# Stepwise changes to a minibinder for a META domain-containing protein

The target is a META domain-containing protein from Ignavibacteriota, possibly a single domain of it.

Target sequence: MLKYFFISVLFFNITYSQTSIDKIINESWVLTKQEFFSSLKTEDFEKREAMGYSGFVIVDTLNSNIVEIGYFFNSEGIQSMRGISNKNKSEKDSKKLYDFLYSSIKELLGKPISENEMLGSKIIQWKNKNTKIFINYNSETCMLSILK

Starting binder sequence: DEEDEELREELREYIKELNEELDEAFEEKAEKLKNPDLYEKLRKEKDEFIRYMKKELEKEKDGESAKERFKEYKPQFILQVLFFYFR

Folding the sequences together gives this model.
Amino acid sequence: MLKYFFISVLFFNITYSQTSIDKIINESWVLTKQEFFSSLKTEDFEKREAMGYSGFVIVDTLNSNIVEIGYFFNSEGIQSMRGISNKNKSEKDSKKLYDFLYSSIKELLGKPISENEMLGSKIIQWKNKNTKIFINYNSETCMLSILK
Amino acid sequence: DEEDEELREELREYIKELNEELDEAFEEKAEKLKNPDLYEKLRKEKDEFIRYMKKELEKEKDGESAKERFKEYKPQFILQVLFFYFR
Repeated sequence: MLKYFFISVLFFNITYSQTSIDKIINESWVLTKQEFFSSLKTEDFEKREAMGYSGFVIVDTLNSNIVEIGYFFNSEGIQSMRGISNKNKSEKDSKKLYDFLYSSIKELLGKPISENEMLGSKIIQWKNKNTKIFINYNSETCMLSILK
Repeated sequence: DEEDEELREELREYIKELNEELDEAFEEKAEKLKNPDLYEKLRKEKDEFIRYMKKELEKEKDGESAKERFKEYKPQFILQVLFFYFR
């Protein structure tokens, strides 16, 4: 039946989007910086270093959002932070990413433990096992932070 | 109580030191960015986040809770630096 095929395709798309965020949020933290670097399948990444942390940023697509995804390691080479941000700093891209991340994480983890608004900014927090998850959203930037 | 206020003052000093460290990092890299409009926007975002963080930490029931909560905010500043200021 064509009607049921359409429903299956729609459900399939929703599942793929949630799985991608679910994977990034729940991916293992055990790989060291060197092991993670050896596992990278793309050569199109940027190394970054600041304040005792170092890691890698790649450009990717997340549910039609062009994003930067970062994986960062402390001074001992242990992964401690991940980030996702809209690559193009614009109100349109920031809002598009925010709407997707908020709804996807809420579906995955339920109601956030805090949700605060300031002039032009929103900061939203969840807890997931041993990690904390934040969205920091304003008119140019939406940044998801996953902290160990 | 006196111990609680001492812990909160210690935390306020940590936030001040963090903000100064971030300002120094931004100044050091401002020359490399050669984009003063973007730099000023990022500095403004940092200042807004620090004001938000201070407000939320004052809502904590005591200084120990505030210090534990602060550990969640510091890495977020580091991520902003790693994503924006060192590109």

All structures and binding effects described here are computed predictions, and none has been measured.

## 1. F49V and F84Q

Binder F49 has no steady target contact, while F84 rests against target K89 and T141. Assuming the binder acquires both replacements, the complex is predicted to be about as stable as before, so the starting design stays.

V49 reaches target L119. Q84 keeps both neighbours and adds a hydrogen bond to T141, suggesting that this position does not need a ring.

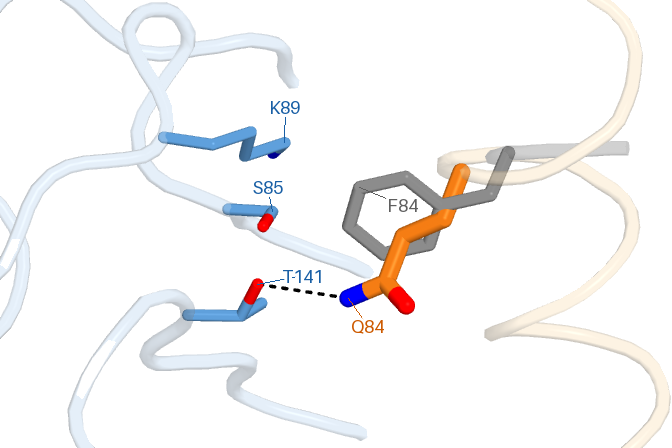
F84Q beside target S85, K89 and T141, with the old side chain gray, the new one orange and target residues blue. The close-ups each come from a single predicted structure, whose polar contacts are dashed; the discussion ignores those that don't recur across predictions.

## 2. Y73W and F83A

Binder Y73 makes no lasting contact. F83 lies against target E68, G70, F72, G83, I84 and S85, with a backbone hydrogen bond to R48. With these replacements, the modelled binder holds the target far less firmly.

No reliable pose emerges. Target glycines leave room for a ring that alanine cannot fill, a plausible cause, although W73 may contribute.

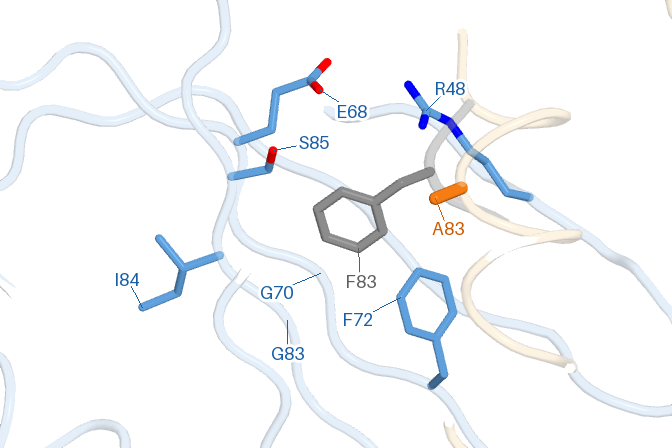
F83A laid onto the earlier pose, near target E68, G70, F72, G83 and S85.

## 3. Q76A and L79F

Binder Q76 touches target F134, and L79 sits against target F72, M81 and S145. The pair appears in the model to impair binding.

The binder cannot be placed with confidence. Phenylalanine may crowd the space leucine fills, or alanine may give up useful contact.

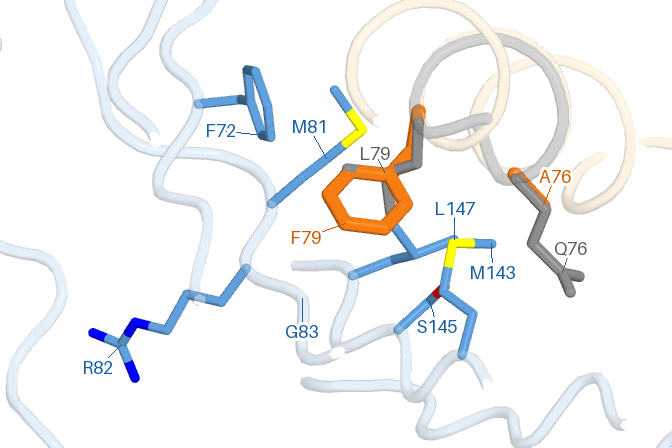
L79F and Q76A, with target F72, M81, M143, S145 and L147.

## 4. E48Y and F83Y

Binder E48 only grazes target M118 and L119, while F83 covers the patch around target G70 and G83. Should both become tyrosine, recognition of the target is expected to deteriorate sharply.

The pose is again uncertain. The site around binder position 83 may lack room or a partner for a hydroxyl, but E48Y cannot be excluded.

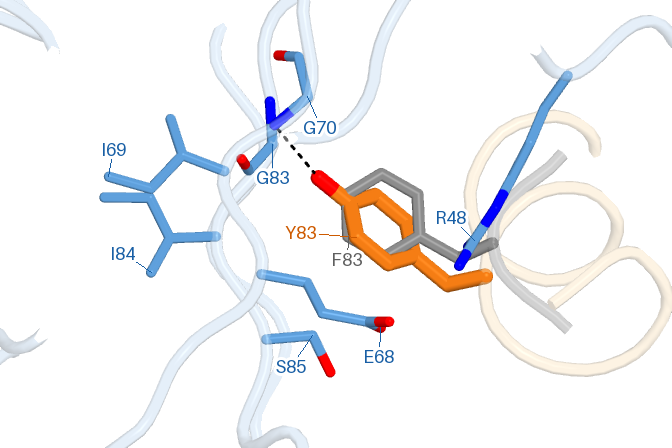
F83Y near target R48, E68, G70, G83 and S85.

## 5. E21Q, R69K and L82Y

Binder E21 has no steady contact, and R69 hydrogen-bonds to target Q125. L82 touches target R48, E49, A50 and F72, and makes a backbone hydrogen bond to R48. In this variant, predicted binding is much weaker than in the best design so far.

There is no dependable pose to inspect. Burying a hydroxyl at position 82 could be costly, though three simultaneous replacements leave the cause open.

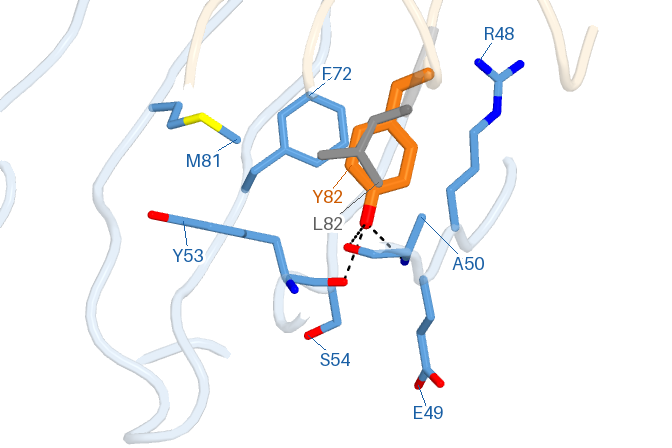
L82Y among target R48, E49, A50, Y53 and F72.

## 6. R69A and R87K

Binder R69 bonds to target Q125. R87 touches target R48 and forms a salt bridge with target E68, but lies close to the positive charges of target R48 and K87. With both replacements, the computed complex is about as stable as before, and neither is kept.

Neither new residue holds a steady contact, so both arginines seem dispensable. Relief from charge repulsion may offset the lost bonds.

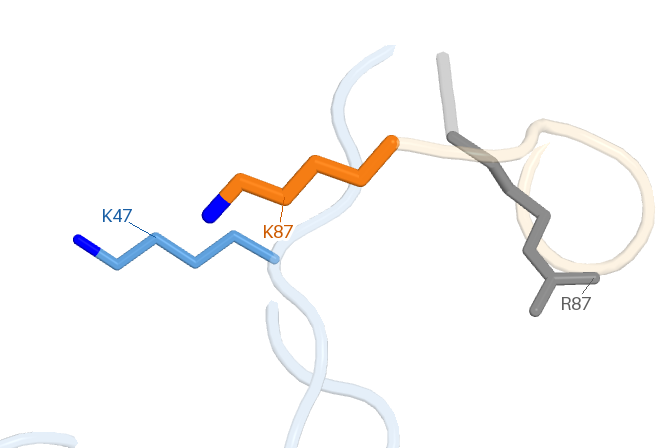
R87K near target K47, with the old binder laid onto the new pose.

## 7. Q80Y and L82F

Binder Q80 touches target M143, and L82 lies against target R48, E49, A50 and F72. With these replacements, the binder is predicted to hold the target far more firmly. This becomes the best design so far.

F82 keeps leucine's contacts and extends to target M51 and Y53, while Y80 adds T141. Binder Q76 also gains a hydrogen bond to target N136. The rings probably cover more nonpolar surface. Tyrosine at 82 accompanied a large setback, so a ring without a hydroxyl may matter there.

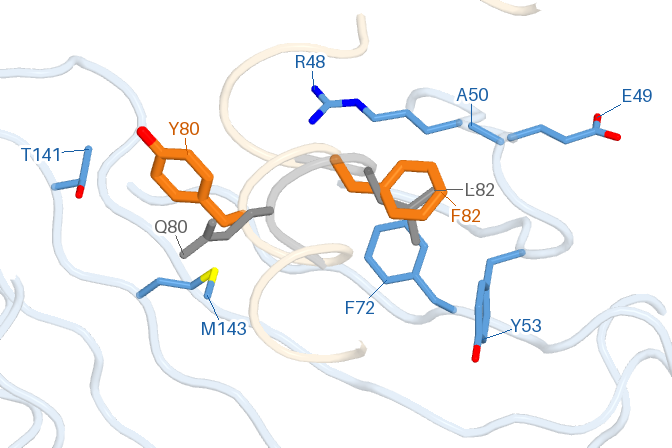
L82F and Q80Y, with target A50, Y53, F72, T141 and M143.

## 8. Q76I and I78L

Binder Q76 touches target F134 and bonds to N136, while I78 rests on target M51 and Y53. What is modelled here appears to impair binding severely.

I76 adds target L147 but cannot make the hydrogen bond, and L78 adds M81. Elsewhere, the salt bridge from binder E68 to target K132 disappears. Lost polar contacts or a poorer fit at 78 may outweigh the added packing.

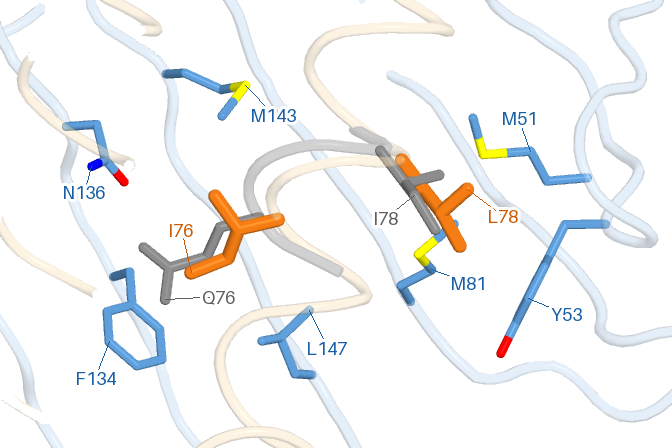
Q76I and I78L, with target M51, Y53, M81, F134 and N136.

## 9. E72N and F84N

Binder E72 touches target F134 and forms a salt bridge with K132. F84 lies against target S85, K89 and T141. Should both become asparagine, recognition is predicted to improve, and both are carried forward.

N72 gives up the salt bridge but touches target K132, F134 and L147. N84 trades its packing for a hydrogen bond to T141. Small amides may suit these positions, though their separate contributions are unknown.

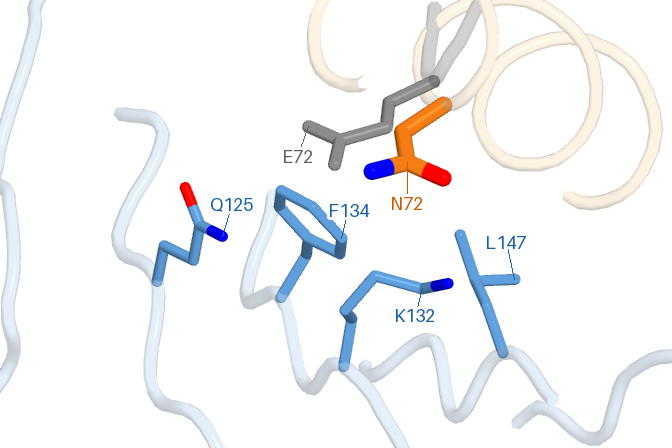
E72N beside target Q125, K132, F134 and L147.

## 10. Q76M and I78L

Binder Q76 still contacts target F134 and N136, and I78 now touches M51, Y53 and M81. In this variant, computed binding is weaker than in the best design so far.

M76 keeps both neighbours without the hydrogen bond. L78 loses target M81, and binder V81, F82 and F86 lose target M51. Both variants containing I78L fare worse, hinting that isoleucine's shape matters, but both also replace Q76.

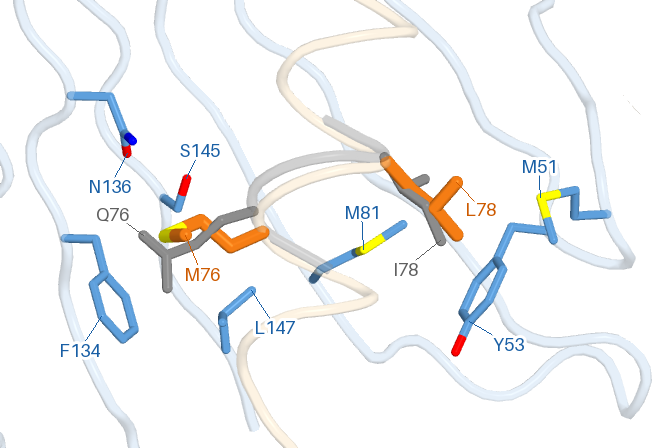
Q76M and I78L near target M51, Y53, M81, F134 and N136.

## 11. Y52L and Y80T

Binder Y52 touches target M118, and Y80 covers T141 and M143. Assuming both replacements are made, predicted stability is roughly unchanged, and the tyrosines stay.

L52 contacts target L119 instead, and T80 retains only M143. The ring at 80 seems optional, which indirectly points to F82 as the main gain in variant 7.

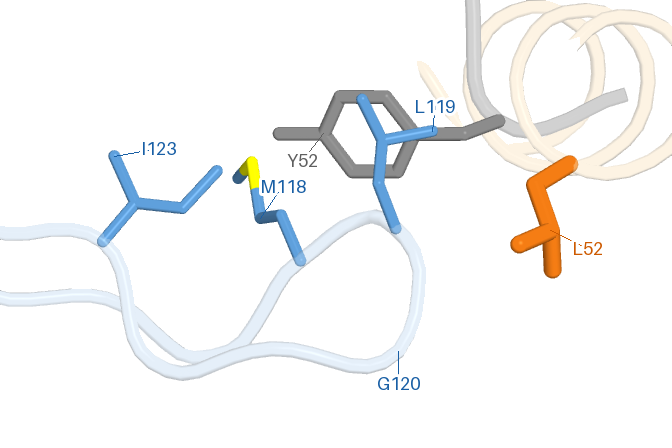
Y52L beside target M118, L119, G120 and I123.

## 12. E21G, P75G and R87K

Binder E21 has no steady contact, P75 touches target L147, and R87 sits near the like charge of target K87. With these three replacements, the modelled binder holds the target more firmly, giving a new best design so far.

G21 makes no steady contact, and G75 only brushes target M81 and L147. Binder K87 touches target R48 and forms a salt bridge with target E68. Better charge pairing may help, although R87K brought no gain in variant 6. Removing proline might also ease strain in the binder's third helix.

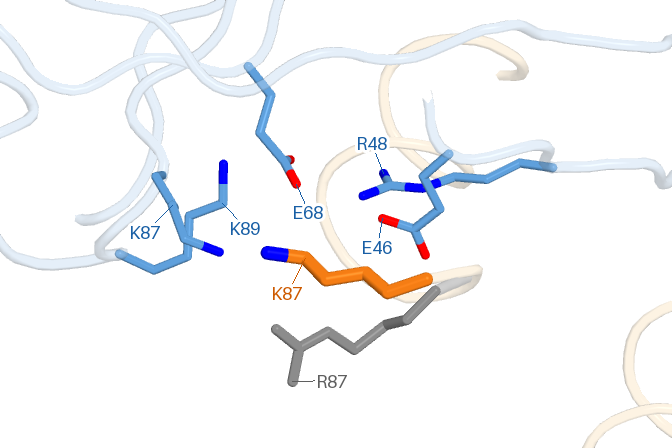
R87K among target E46, R48, E68, K87 and K89.

## 13. E17N and Y52F

Binder E17 has no lasting contact, while Y52 rests on target M118 and L119. In the model, the pair leaves binding essentially unaffected and is not adopted.

N17 has no steady contact either, and F52 keeps both neighbours, so the tyrosine hydroxyl seems unnecessary.

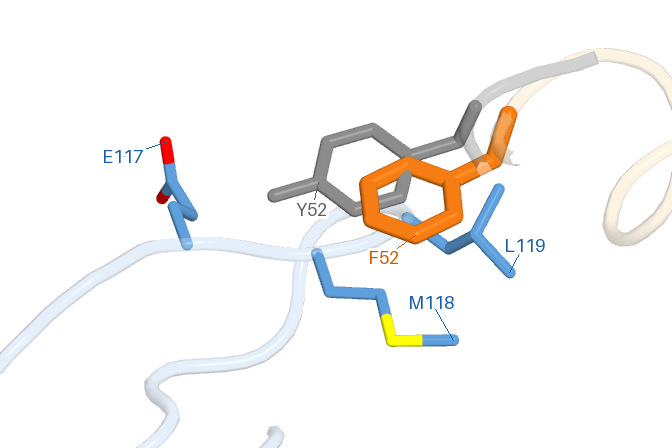
Y52F beside target E117, M118 and L119.

## 14. L18N and Q76I

Binder L18 has no steady target contact, while Q76 touches target F134 and bonds to N136. Should these replacements be made, recognition is expected to deteriorate.

I76 keeps F134 but loses the hydrogen bond. N18 gains no contact, and exchanging a nonpolar helix residue for asparagine could unsettle the binder's own fold.

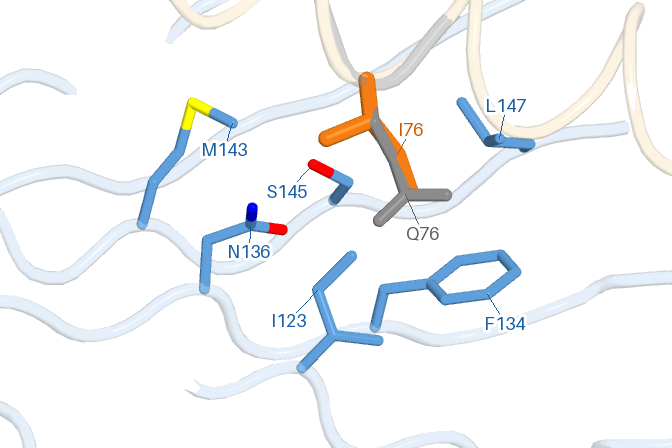
Q76I near target F134, N136, M143 and L147.

## 15. M53L and Q76I

Binder M53 makes no steady contact, and Q76 again starts out against target F134 and N136. In this variant, predicted binding is about as strong as in the best design so far, which stays.

L53 makes no contact, and I76 again retains only F134. The N136 hydrogen bond therefore looks expendable. Unless M53L compensates, L18N is the likelier cause of the previous decline.

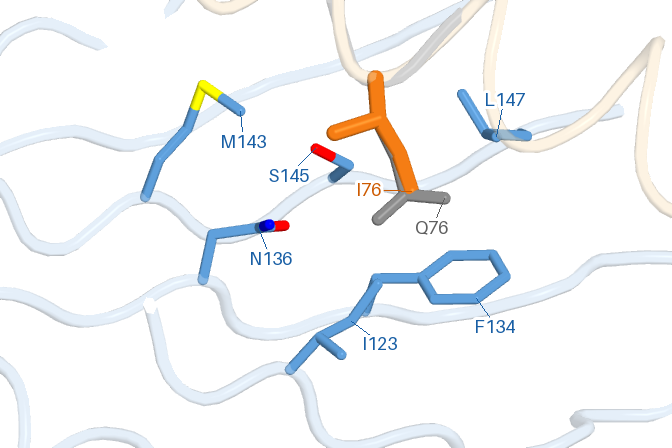
Q76I with target I123, F134, N136 and S145.

## 16. E17N, Y52F and F70L

Binder E17 and F70 lack steady contacts, while Y52 touches target M118 and L119. Assuming the binder acquires all three replacements, the computed complex is about as stable, and none is kept.

F52 preserves its packing, and neither N17 nor L70 engages the target. Compared with variant 13, adding F70L makes little evident difference.

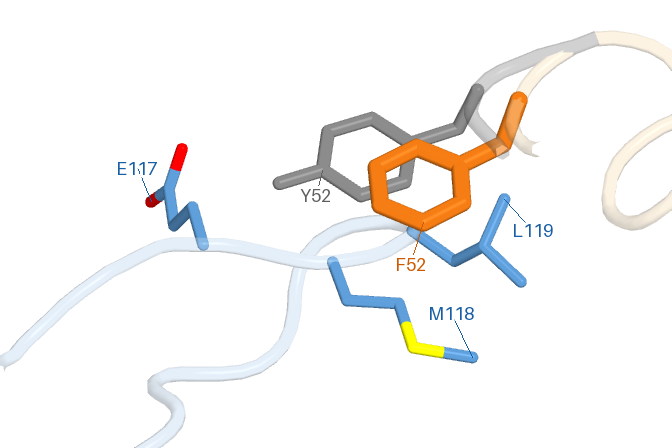
Y52F near target E117, M118 and L119.

## 17. E3S and Y52F

Binder E3 has no steady contact, and Y52 lies on target M118 and L119. With this pair, the binder is predicted to hold the target about as firmly, so the design stays unchanged.

S3 does not engage the target. F52 again keeps both contacts, consistent with the ring doing the packing.

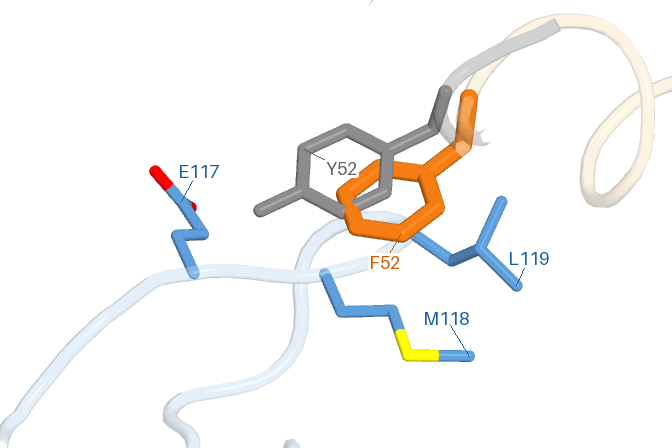
Y52F with target E117, M118 and L119.

## 18. A25V, L79F and F82D

Binder A25 grazes target M51. L79 contacts target F72, M81, R82, M143 and S145, and F82 spans target R48 through M51, Y53 and F72. The modelled combination appears to impair binding greatly.

The pose shifts, and V25 has no steady contact. F79 touches a wider area, but D82 keeps only target A50 and a hydrogen bond to the M51 backbone. Putting a short, charged residue in a largely nonpolar site is probably costly, and the bulk of F79 may contribute to the shift.

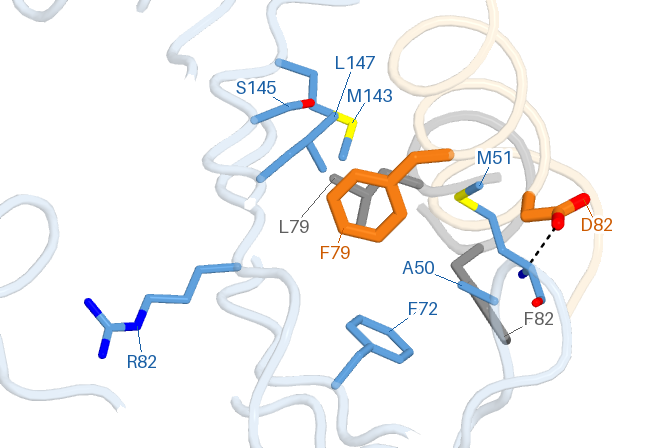
L79F and F82D among target A50, M51, F72, M143 and L147.

## 19. E48A and F86L

Binder E48 barely reaches target L119, and F86 rests on target A50. Should both be replaced, recognition is predicted to remain much the same, and neither change is kept.

A48 still only brushes L119. L86 loses A50 but makes a backbone hydrogen bond to target R48, suggesting a tolerant position.

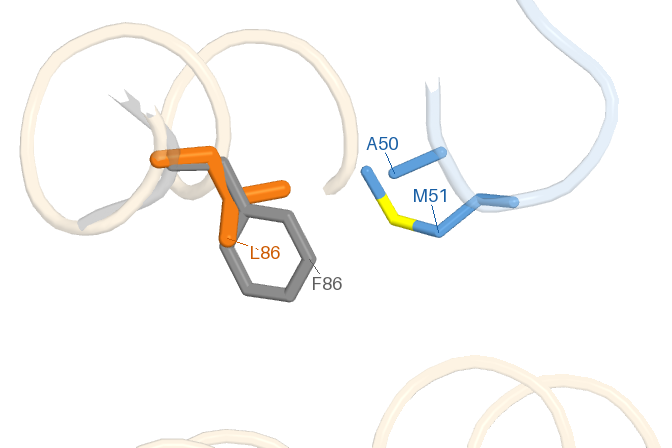
F86L beside target A50 and M51.

## What the predictions favor for this target

The overall best is variant 12, which carries E21G, E72N, P75G, Q80Y, L82F, F84N and R87K. It is predicted to bind far better than the start, with a confidently modelled interface.

Final binder sequence: DEEDEELREELREYIKELNEGLDEAFEEKAEKLKNPDLYEKLRKEKDEFIRYMKKELEKEKDGESAKERFKNYKGQFILYVFFNYFK

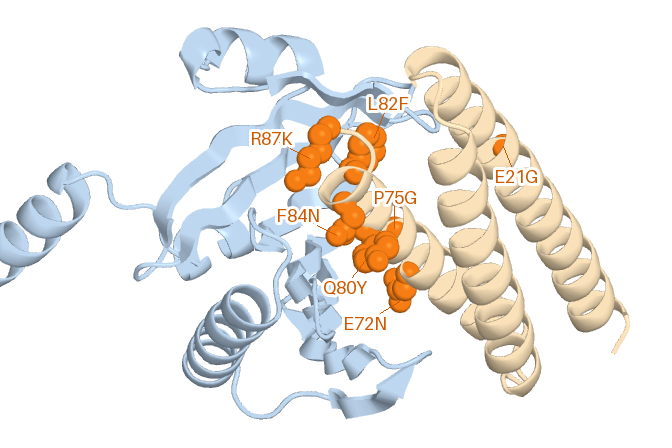
The final complex, with the target pale blue, the binder pale orange and side chains that differ from the start as orange spheres.

The binder's third helix carries most of the interface. The predictions favor a nonpolar centre: isoleucine at 78 against target M51, Y53 and M81; leucine at 79 against target F72 and M81; phenylalanine at 82 across target A50, M51, Y53 and F72; and phenylalanine at 83 over target G83 and S85.

Around this centre, they favor asparagine at binder 72 near target F134, asparagine at 84 bonding to target T141, and lysine at 87 paired with target E68. Glycine is accepted at 75. No tested replacement improves on glutamine at 76, while positions 52, 80 and 86 appear tolerant.

The predictions argue against leucine at binder 78, phenylalanine at 79, tyrosine or aspartate at 82, alanine or tyrosine at 83, and asparagine at 18. Every replacement was tested alongside others, so these preferences remain inferences.